Student: The target is a desulfoferrodoxin ferrous iron-binding domain-containing protein from Clostridia, or possibly one domain of it: MEVTNMNQYVTGAVIKRLREENEYYVQIEHDMTKQHYISFIAAVSADRIQMVKLYPQGNAEARFKMNGVEKIYLYCNWSGLFYLDVVKGIAENRLCSYCI

The starting design is an 86-residue minibinder: EKLSKKELSEKQQKNIKEILLLLFKLAELLFDFKKEKGVFEFKYKGLIVKNYIKGNRIDAYFDPSSDDGFSYSAKSEVGKKSYSFQ

Predicted structure:
Amino acid sequence: MEVTNMNQYVTGAVIKRLREENEYYVQIEHDMTKQHYISFIAAVSADRIQMVKLYPQGNAEARFKMNGVEKIYLYCNWSGLFYLDVVKGIAENRLCSYCI
Amino acid sequence: EKLSKKELSEKQQKNIKEILLLLFKLAELLFDFKKEKGVFEFKYKGLIVKNYIKGNRIDAYFDPSSDDGFSYSAKSEVGKKSYSFQ
Repeated sequence: MEVTNMNQYVTGAVIKRLREENEYYVQIEHDMTKQHYISFIAAVSADRIQMVKLYPQGNAEARFKMNGVEKIYLYCNWSGLFYLDVVKGIAENRLCSYCI
Repeated sequence: EKLSKKELSEKQQKNIKEILLLLFKLAELLFDFKKEKGVFEFKYKGLIVKNYIKGNRIDAYFDPSSDDGFSYSAKSEVGKKSYSFQ
């Protein structure tokens, strides 16, 4: 199984900080058909994984508590496992400039 | 830029990938049974992984310093009752 940086796989990936909730909100523009979909999104820290199972014909989105999160992973049933380094990859909203 | 207090090593990153896939397989199984809530533990390469399930979410915690001799079994807490699977 291969792991690739999410920024190079999905151009529509957006991670927002929800300050009052102390959460990351992750949205991914991707097919969500029965044949081709994001199966899960996960937030990983050194001692914790937060995983959200996703289903076809829903939205590829999830919320995670921010504490200690270093990477966000996604799994595409066609393309495999991808990740984004949260501290480096957020680059403080480069992918989300138009969400503001 | 900000220094991380904890960084994942290459070995931890490999172990995390394998645990992610195990959790995904478990989530698929639990979806078919419409499990609303549950707690279970498993060992993975000496790590005890404690998992909390609610709906489509799993929260997994690692405690590498804890080896309290728990067998791999699912422990389920439902309502005011709790019971262990052996």

Where do they meet?

Tutor: Every structure and binding outcome here is computed, with no experimental measurement behind it. The binder's third strand and the preceding loop pair with the target's backbone at Asp47, Ile49, Met51 and Lys53. Alongside, the binder's first helix covers a largely hydrophobic target surface that includes Phe40, Val44, Ile49, Met51 and Tyr73.

Student: What happens if the binder takes Glu7 to Gln and Asn56 to Leu?

Tutor: Glu7, in the helix, only grazes target Glu70, while Asn56, in the loop, hydrogen-bonds to the backbone of target Lys53 through both its backbone and its side chain. Predicted binding is much weaker, and no reliable pose emerges. Leucine cannot make that side-chain bond, a plausible cause, though the two substitutions are not separated.

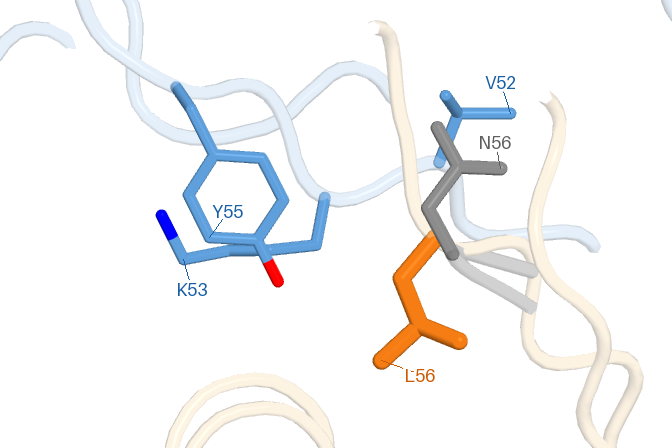
Asn56 to Leu near target Val52, Lys53 and Tyr55, with the old side chain gray, the new one orange and target residues blue. Dashes in these pictures mark polar contacts in a single prediction; the discussion ignores those that don't recur across predictions.

Student: What about Ser4 to Lys, again on the starting design?

Tutor: Ser4 sits early in the helix and has no stable contact with the target. The substitution is predicted to boost binding, making this the best design so far. Lys4 has no stable contact either. Binder Ile16 gains contact with target Tyr73, and binder Tyr61 loses its hydrogen bond to target Arg48, but neither clearly explains the gain.

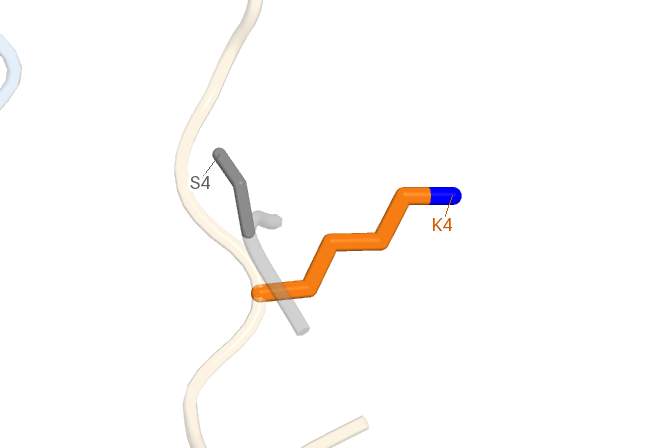
Ser4 to Lys, with the old binder laid onto the new pose and no target residue close enough to draw.

Student: Keeping Lys4, what does Ile58 to Leu do?

Tutor: Ile58, in the strand, pairs with the backbone of target Met51 and rests against that residue. Predicted binding is essentially unchanged, so Ile58 stays. Leucine keeps both interactions, suggesting that either hydrophobic shape fits.

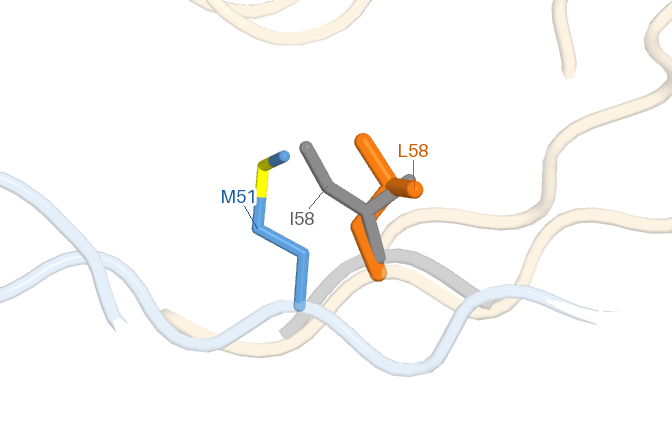
Ile58 to Leu beside target Met51.

Student: And Gln12 to Trp with Phe24 to Leu?

Tutor: Both are in the helix, where Gln12 touches target Ala46 and Phe24 lies against target Ser39, Phe40, Met51 and Lys53. This variant is a poorer predicted binder than the best design so far. Trp12 spreads over target Ala46 through Ile49 and hydrogen-bonds to the target's backbone, while Leu24 trades target Met51 for Tyr75. Losing the aromatic ring at 24 may outweigh the added contacts, but either substitution could be responsible.

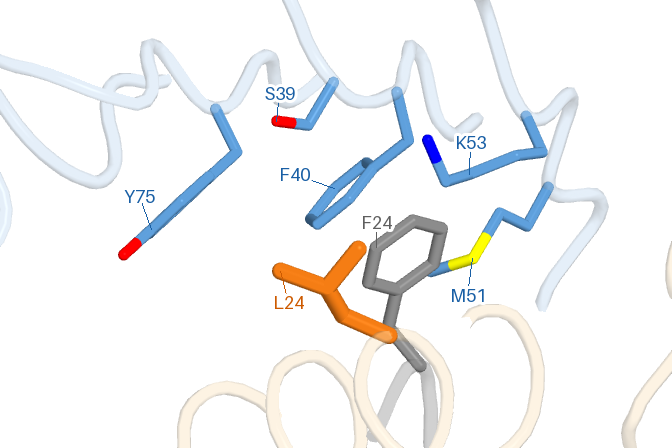
Phe24 to Leu among target Ser39, Phe40, Met51, Lys53 and Tyr75.

Student: How does Lys17 to Arg fare together with Asn56 to Lys?

Tutor: Lys17 reaches from the helix to target Leu81, and Asn56 has its hydrogen bonds to target Lys53. The pair is predicted to diminish binding sharply. Arg17 still touches Leu81. Lys56 keeps the backbone pairing and meets target Tyr55, but the side-chain hydrogen bond disappears, as does a salt bridge from binder Glu28 to target Lys53. Replacing a short amide with a positive charge beside that lysine may be costly.

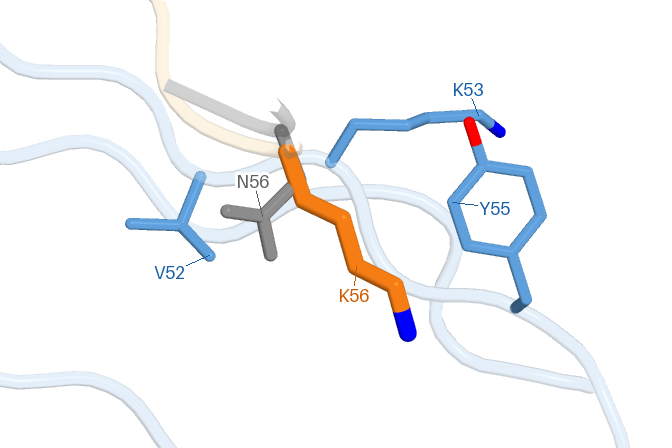
Asn56 to Lys near target Val52, Lys53 and Tyr55.

Student: What about Leu8 to Phe with Lys17 to Ile?

Tutor: Leu8, in the helix, contacts target Ser45, Ala46 and Glu70, with a backbone hydrogen bond to the last, and Lys17 touches target Leu81. Predicted binding is reduced. Phe8 retains only Ala46, and Ile17 meets target Tyr73 in place of Leu81. A rigid ring at 8 or a short, branched chain at 17 might fit less well, and this variant cannot distinguish them.

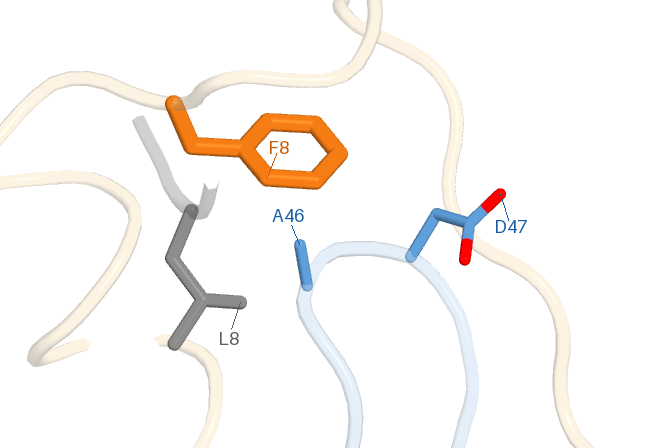
Leu8 to Phe near target Ala46 and Asp47, with the old binder laid onto the new pose.

Student: What does Lys17 to Arg do alone?

Tutor: The contact at stake is again target Leu81. Predicted binding stays about level, and Lys17 is retained. Arginine, also long and positive, preserves that contact. This points to Asn56 to Lys as the likely source of the large loss when the two are combined.

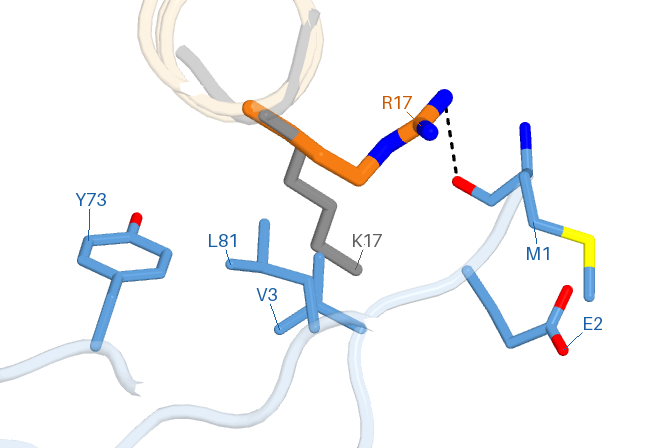
Lys17 to Arg near target Met1, Glu2, Val3, Tyr73 and Leu81.

Student: And Leu8 to Arg?

Tutor: This replaces the leucine lying against target Ser45, Ala46 and Glu70. The variant is a comparable predicted binder and is not carried forward. Arg8 merely brushes target Asp47, so the leucine's contacts seem dispensable, and their loss alone is unlikely to explain the result with Phe8 and Ile17.

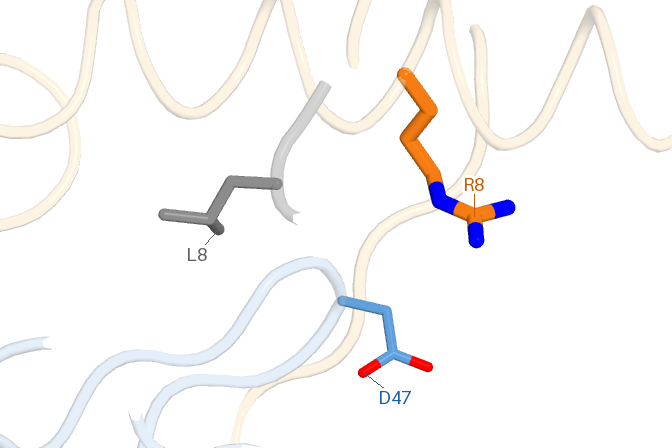
Leu8 to Arg near target Asp47, with the old binder laid onto the new pose.

Student: What happens with Leu20 to Tyr?

Tutor: Leu20 points from the helix into target Val44, Ile49, Met51 and Tyr73. Predicted binding is far weaker. Tyr20 hydrogen-bonds to Tyr73 but loses Met51, the pose shifts, and binder Ile16 comes away from target Val44, Ile49 and Tyr73. The larger, polar-tipped ring probably disturbs how the helix sits, at a cost the new bond cannot repay.

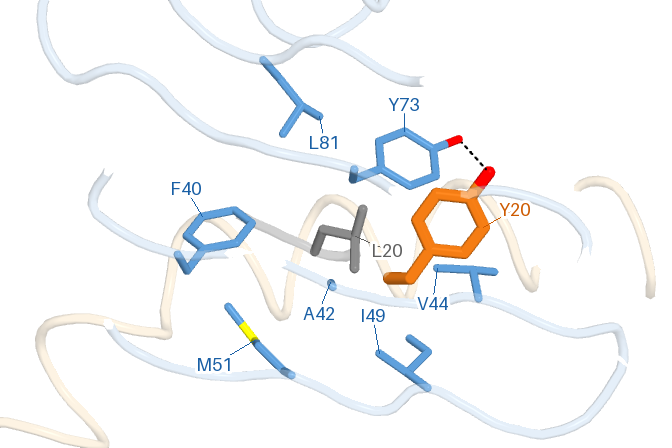
Leu20 to Tyr among target Phe40, Val44, Ile49, Met51 and Tyr73.

Student: How about Ala60 to Tyr?

Tutor: Ala60, in the strand, pairs with the backbone of target Ile49. This is a much poorer predicted binder. Tyr60 keeps the pairing and adds side-chain contact with target Ile49 and Met51, but binder Ile16 loses Ile49 and binder Leu20 loses Met51. The ring seems to compete with the helix for the same surface.

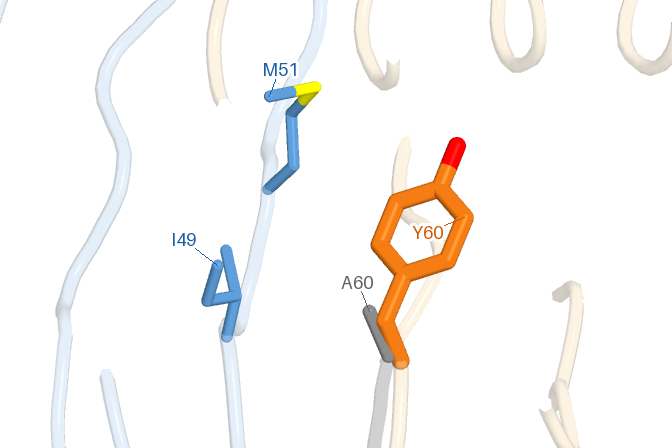
Ala60 to Tyr beside target Ile49 and Met51.

Student: What about Phe24 to Gly with Ile58 to Leu?

Tutor: Phe24 covers target Ser39, Phe40, Met51 and Lys53, and Ile58 also lies against Met51. Together the substitutions are predicted to diminish binding. Gly24 hardly reaches Phe40 and Met51, and Leu58 keeps only its backbone pairing. Since Leu58 alone is tolerated, the likely cause is glycine, which removes the ring and tends to destabilize helices.

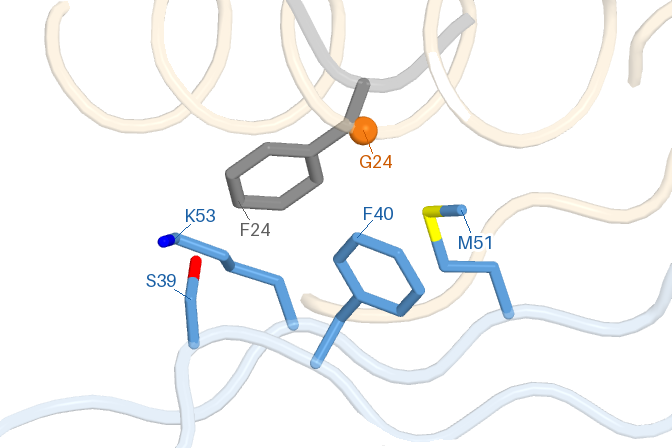
Phe24 to Gly near target Ser39, Phe40, Met51 and Lys53.

Student: And Asn56 to Trp with Phe62 to Met?

Tutor: Asn56 bonds to target Lys53 at one end of the paired stretch. At the other, Phe62 pairs with the backbone of target Asp47 and contacts Ala46 through Ile49. Predicted binding is greatly reduced, with no dependable pose from which to read contacts. Suspicion falls on losing Asn56, as with its other replacements, although Met62 may contribute.

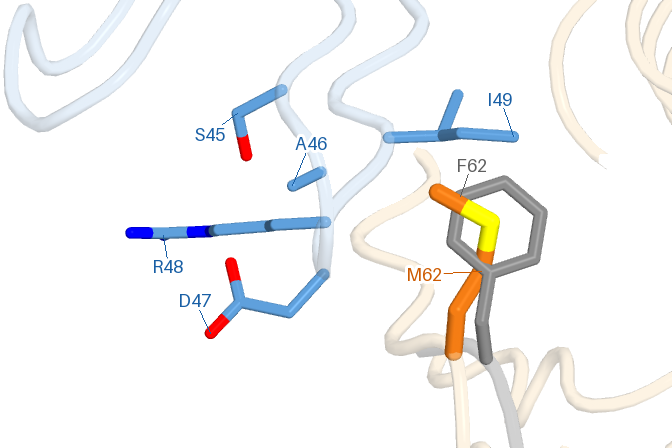
Phe62 to Met near target Ser45 through Ile49.

Student: What does Leu23 to Met do with Phe62 to Leu?

Tutor: Leu23, in the helix, rests on target Ile49 and Met51, while Phe62 spans target Ala46 through Ile49. Predicted binding is stronger, and this becomes the best design so far. Met23 keeps both partners, and Leu62 keeps the backbone pairing while touching Asp47 and Ile49. Binder Leu20 gains target Phe40 and Leu81 but loses Val44. A flexible methionine and a smaller residue at 62 may let the helix settle better, though neither can take the credit alone.

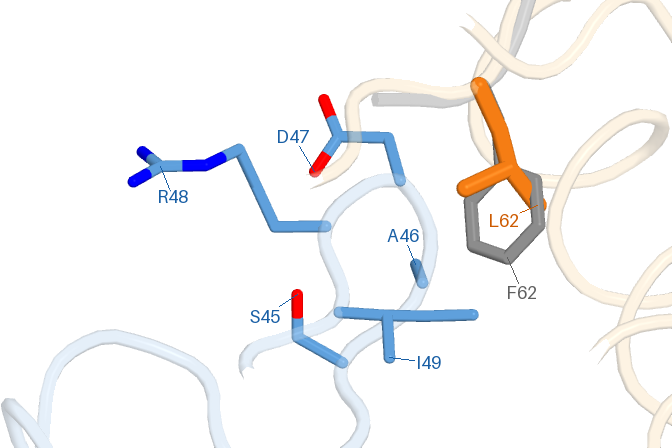
Phe62 to Leu near target Ser45 through Ile49.

Student: With Lys4, Met23 and Leu62 in place, what about Lys5 to Asn?

Tutor: Lys5, early in the helix, makes no lasting contact with the target. Predicted binding is effectively unchanged, so Lys5 stays. Asn5 makes none either, consistent with a position outside the interface.

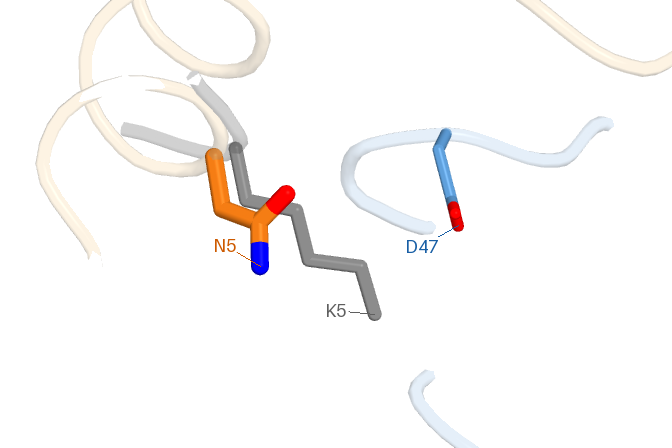
Lys5 to Asn, with target Asp47 drawn.

Student: And Phe33 to Gln?

Tutor: Phe33, in a binder loop, leans on target Lys53. Predicted binding holds roughly steady, and the substitution is not kept. Gln33 loses the contact, while binder Asn56 gains packing against Lys53, which may compensate.

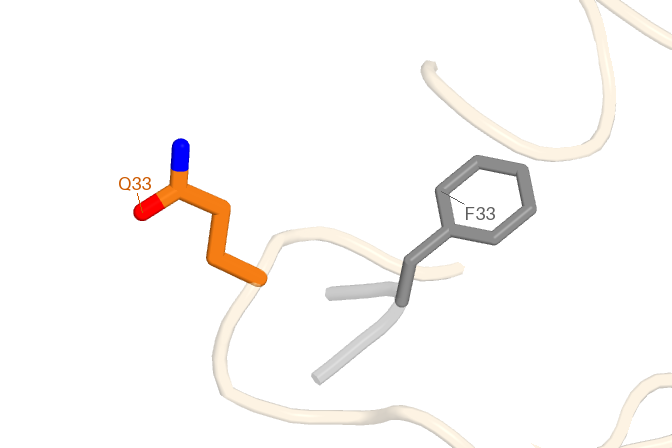
Phe33 to Gln, with the old binder laid onto the new pose and no target residue near enough to show.

Student: How does Ala60 to Leu fare with Tyr61 to Leu?

Tutor: Ala60 pairs with target Ile49, and its strand neighbor Tyr61 lies against target Arg48. The combination is predicted to diminish binding greatly. Both leucines preserve those interactions, but binder Phe24 loses target Met51 and binder Gln12 loses a hydrogen bond to the backbone of target Ser45. As with tyrosine, bulk at 60 may unsettle the helix, though Leu61 could share the blame.

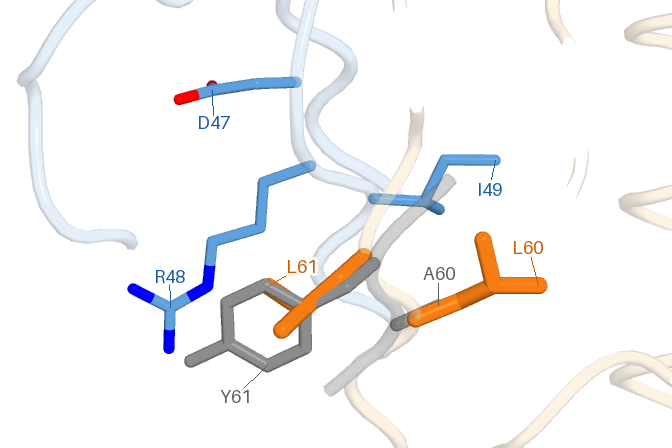
Ala60 to Leu and Tyr61 to Leu beside target Asp47, Arg48 and Ile49.

Student: What about Ile16 to Ala with Tyr61 to Val?

Tutor: Ile16, in the helix, touches target Val44 and Tyr73, and Tyr61 touches target Arg48. Predicted binding is about the same, and neither substitution is kept. Ala16 retains only Tyr73, and Val61 just skims target Asp47 and Arg48. This tolerance at 61 strengthens the inference that Leu60 causes the previous variant's loss.

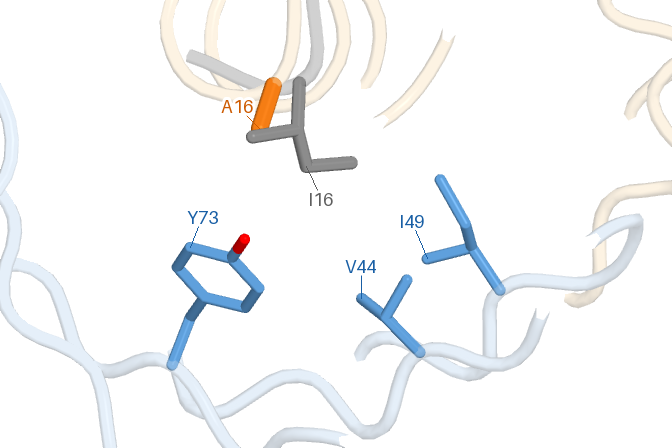
Ile16 to Ala near target Val44, Ile49 and Tyr73.

Student: Which design comes out best overall?

Tutor: The one combining Ser4 to Lys, Leu23 to Met and Phe62 to Leu is a far better predicted binder than the start, with a confidently modelled interface: EKLKKKELSEKQQKNIKEILLLMFKLAELLFDFKKEKGVFEFKYKGLIVKNYIKGNRIDAYLDPSSDDGFSYSAKSEVGKKSYSFQ

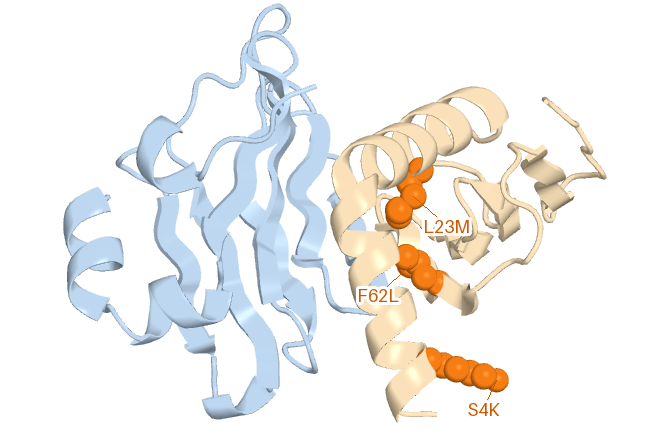
The whole final complex, with the target pale blue, the binder pale orange and side chains that differ from the start as orange spheres.

Student: So what does this target want from a binder?

Tutor: The predictions favor backbone pairing from binder positions 56, 58, 60 and 62 to target Lys53, Met51, Ile49 and Asp47. They favor asparagine at 56, whose side chain adds a hydrogen bond, although it is never substituted alone. Position 58 accepts isoleucine or leucine, and 60 does best as a small alanine.

On the binder's helix, they favor leucine at 20 and phenylalanine at 24 over the hydrophobic surface around target Met51, and methionine at 23 in combination with leucine at strand position 62. Lysine or arginine suits 17, and Lys4 helps for reasons the contacts leave unclear. Binder positions 5, 8, 16, 33 and 61 each tolerate at least one replacement.

The predictions argue against bulk at 60, tyrosine at 20, shrinking Phe24 and giving up Asn56. An extra contact seems worth little here if it keeps the helix and strand from sitting on the target together.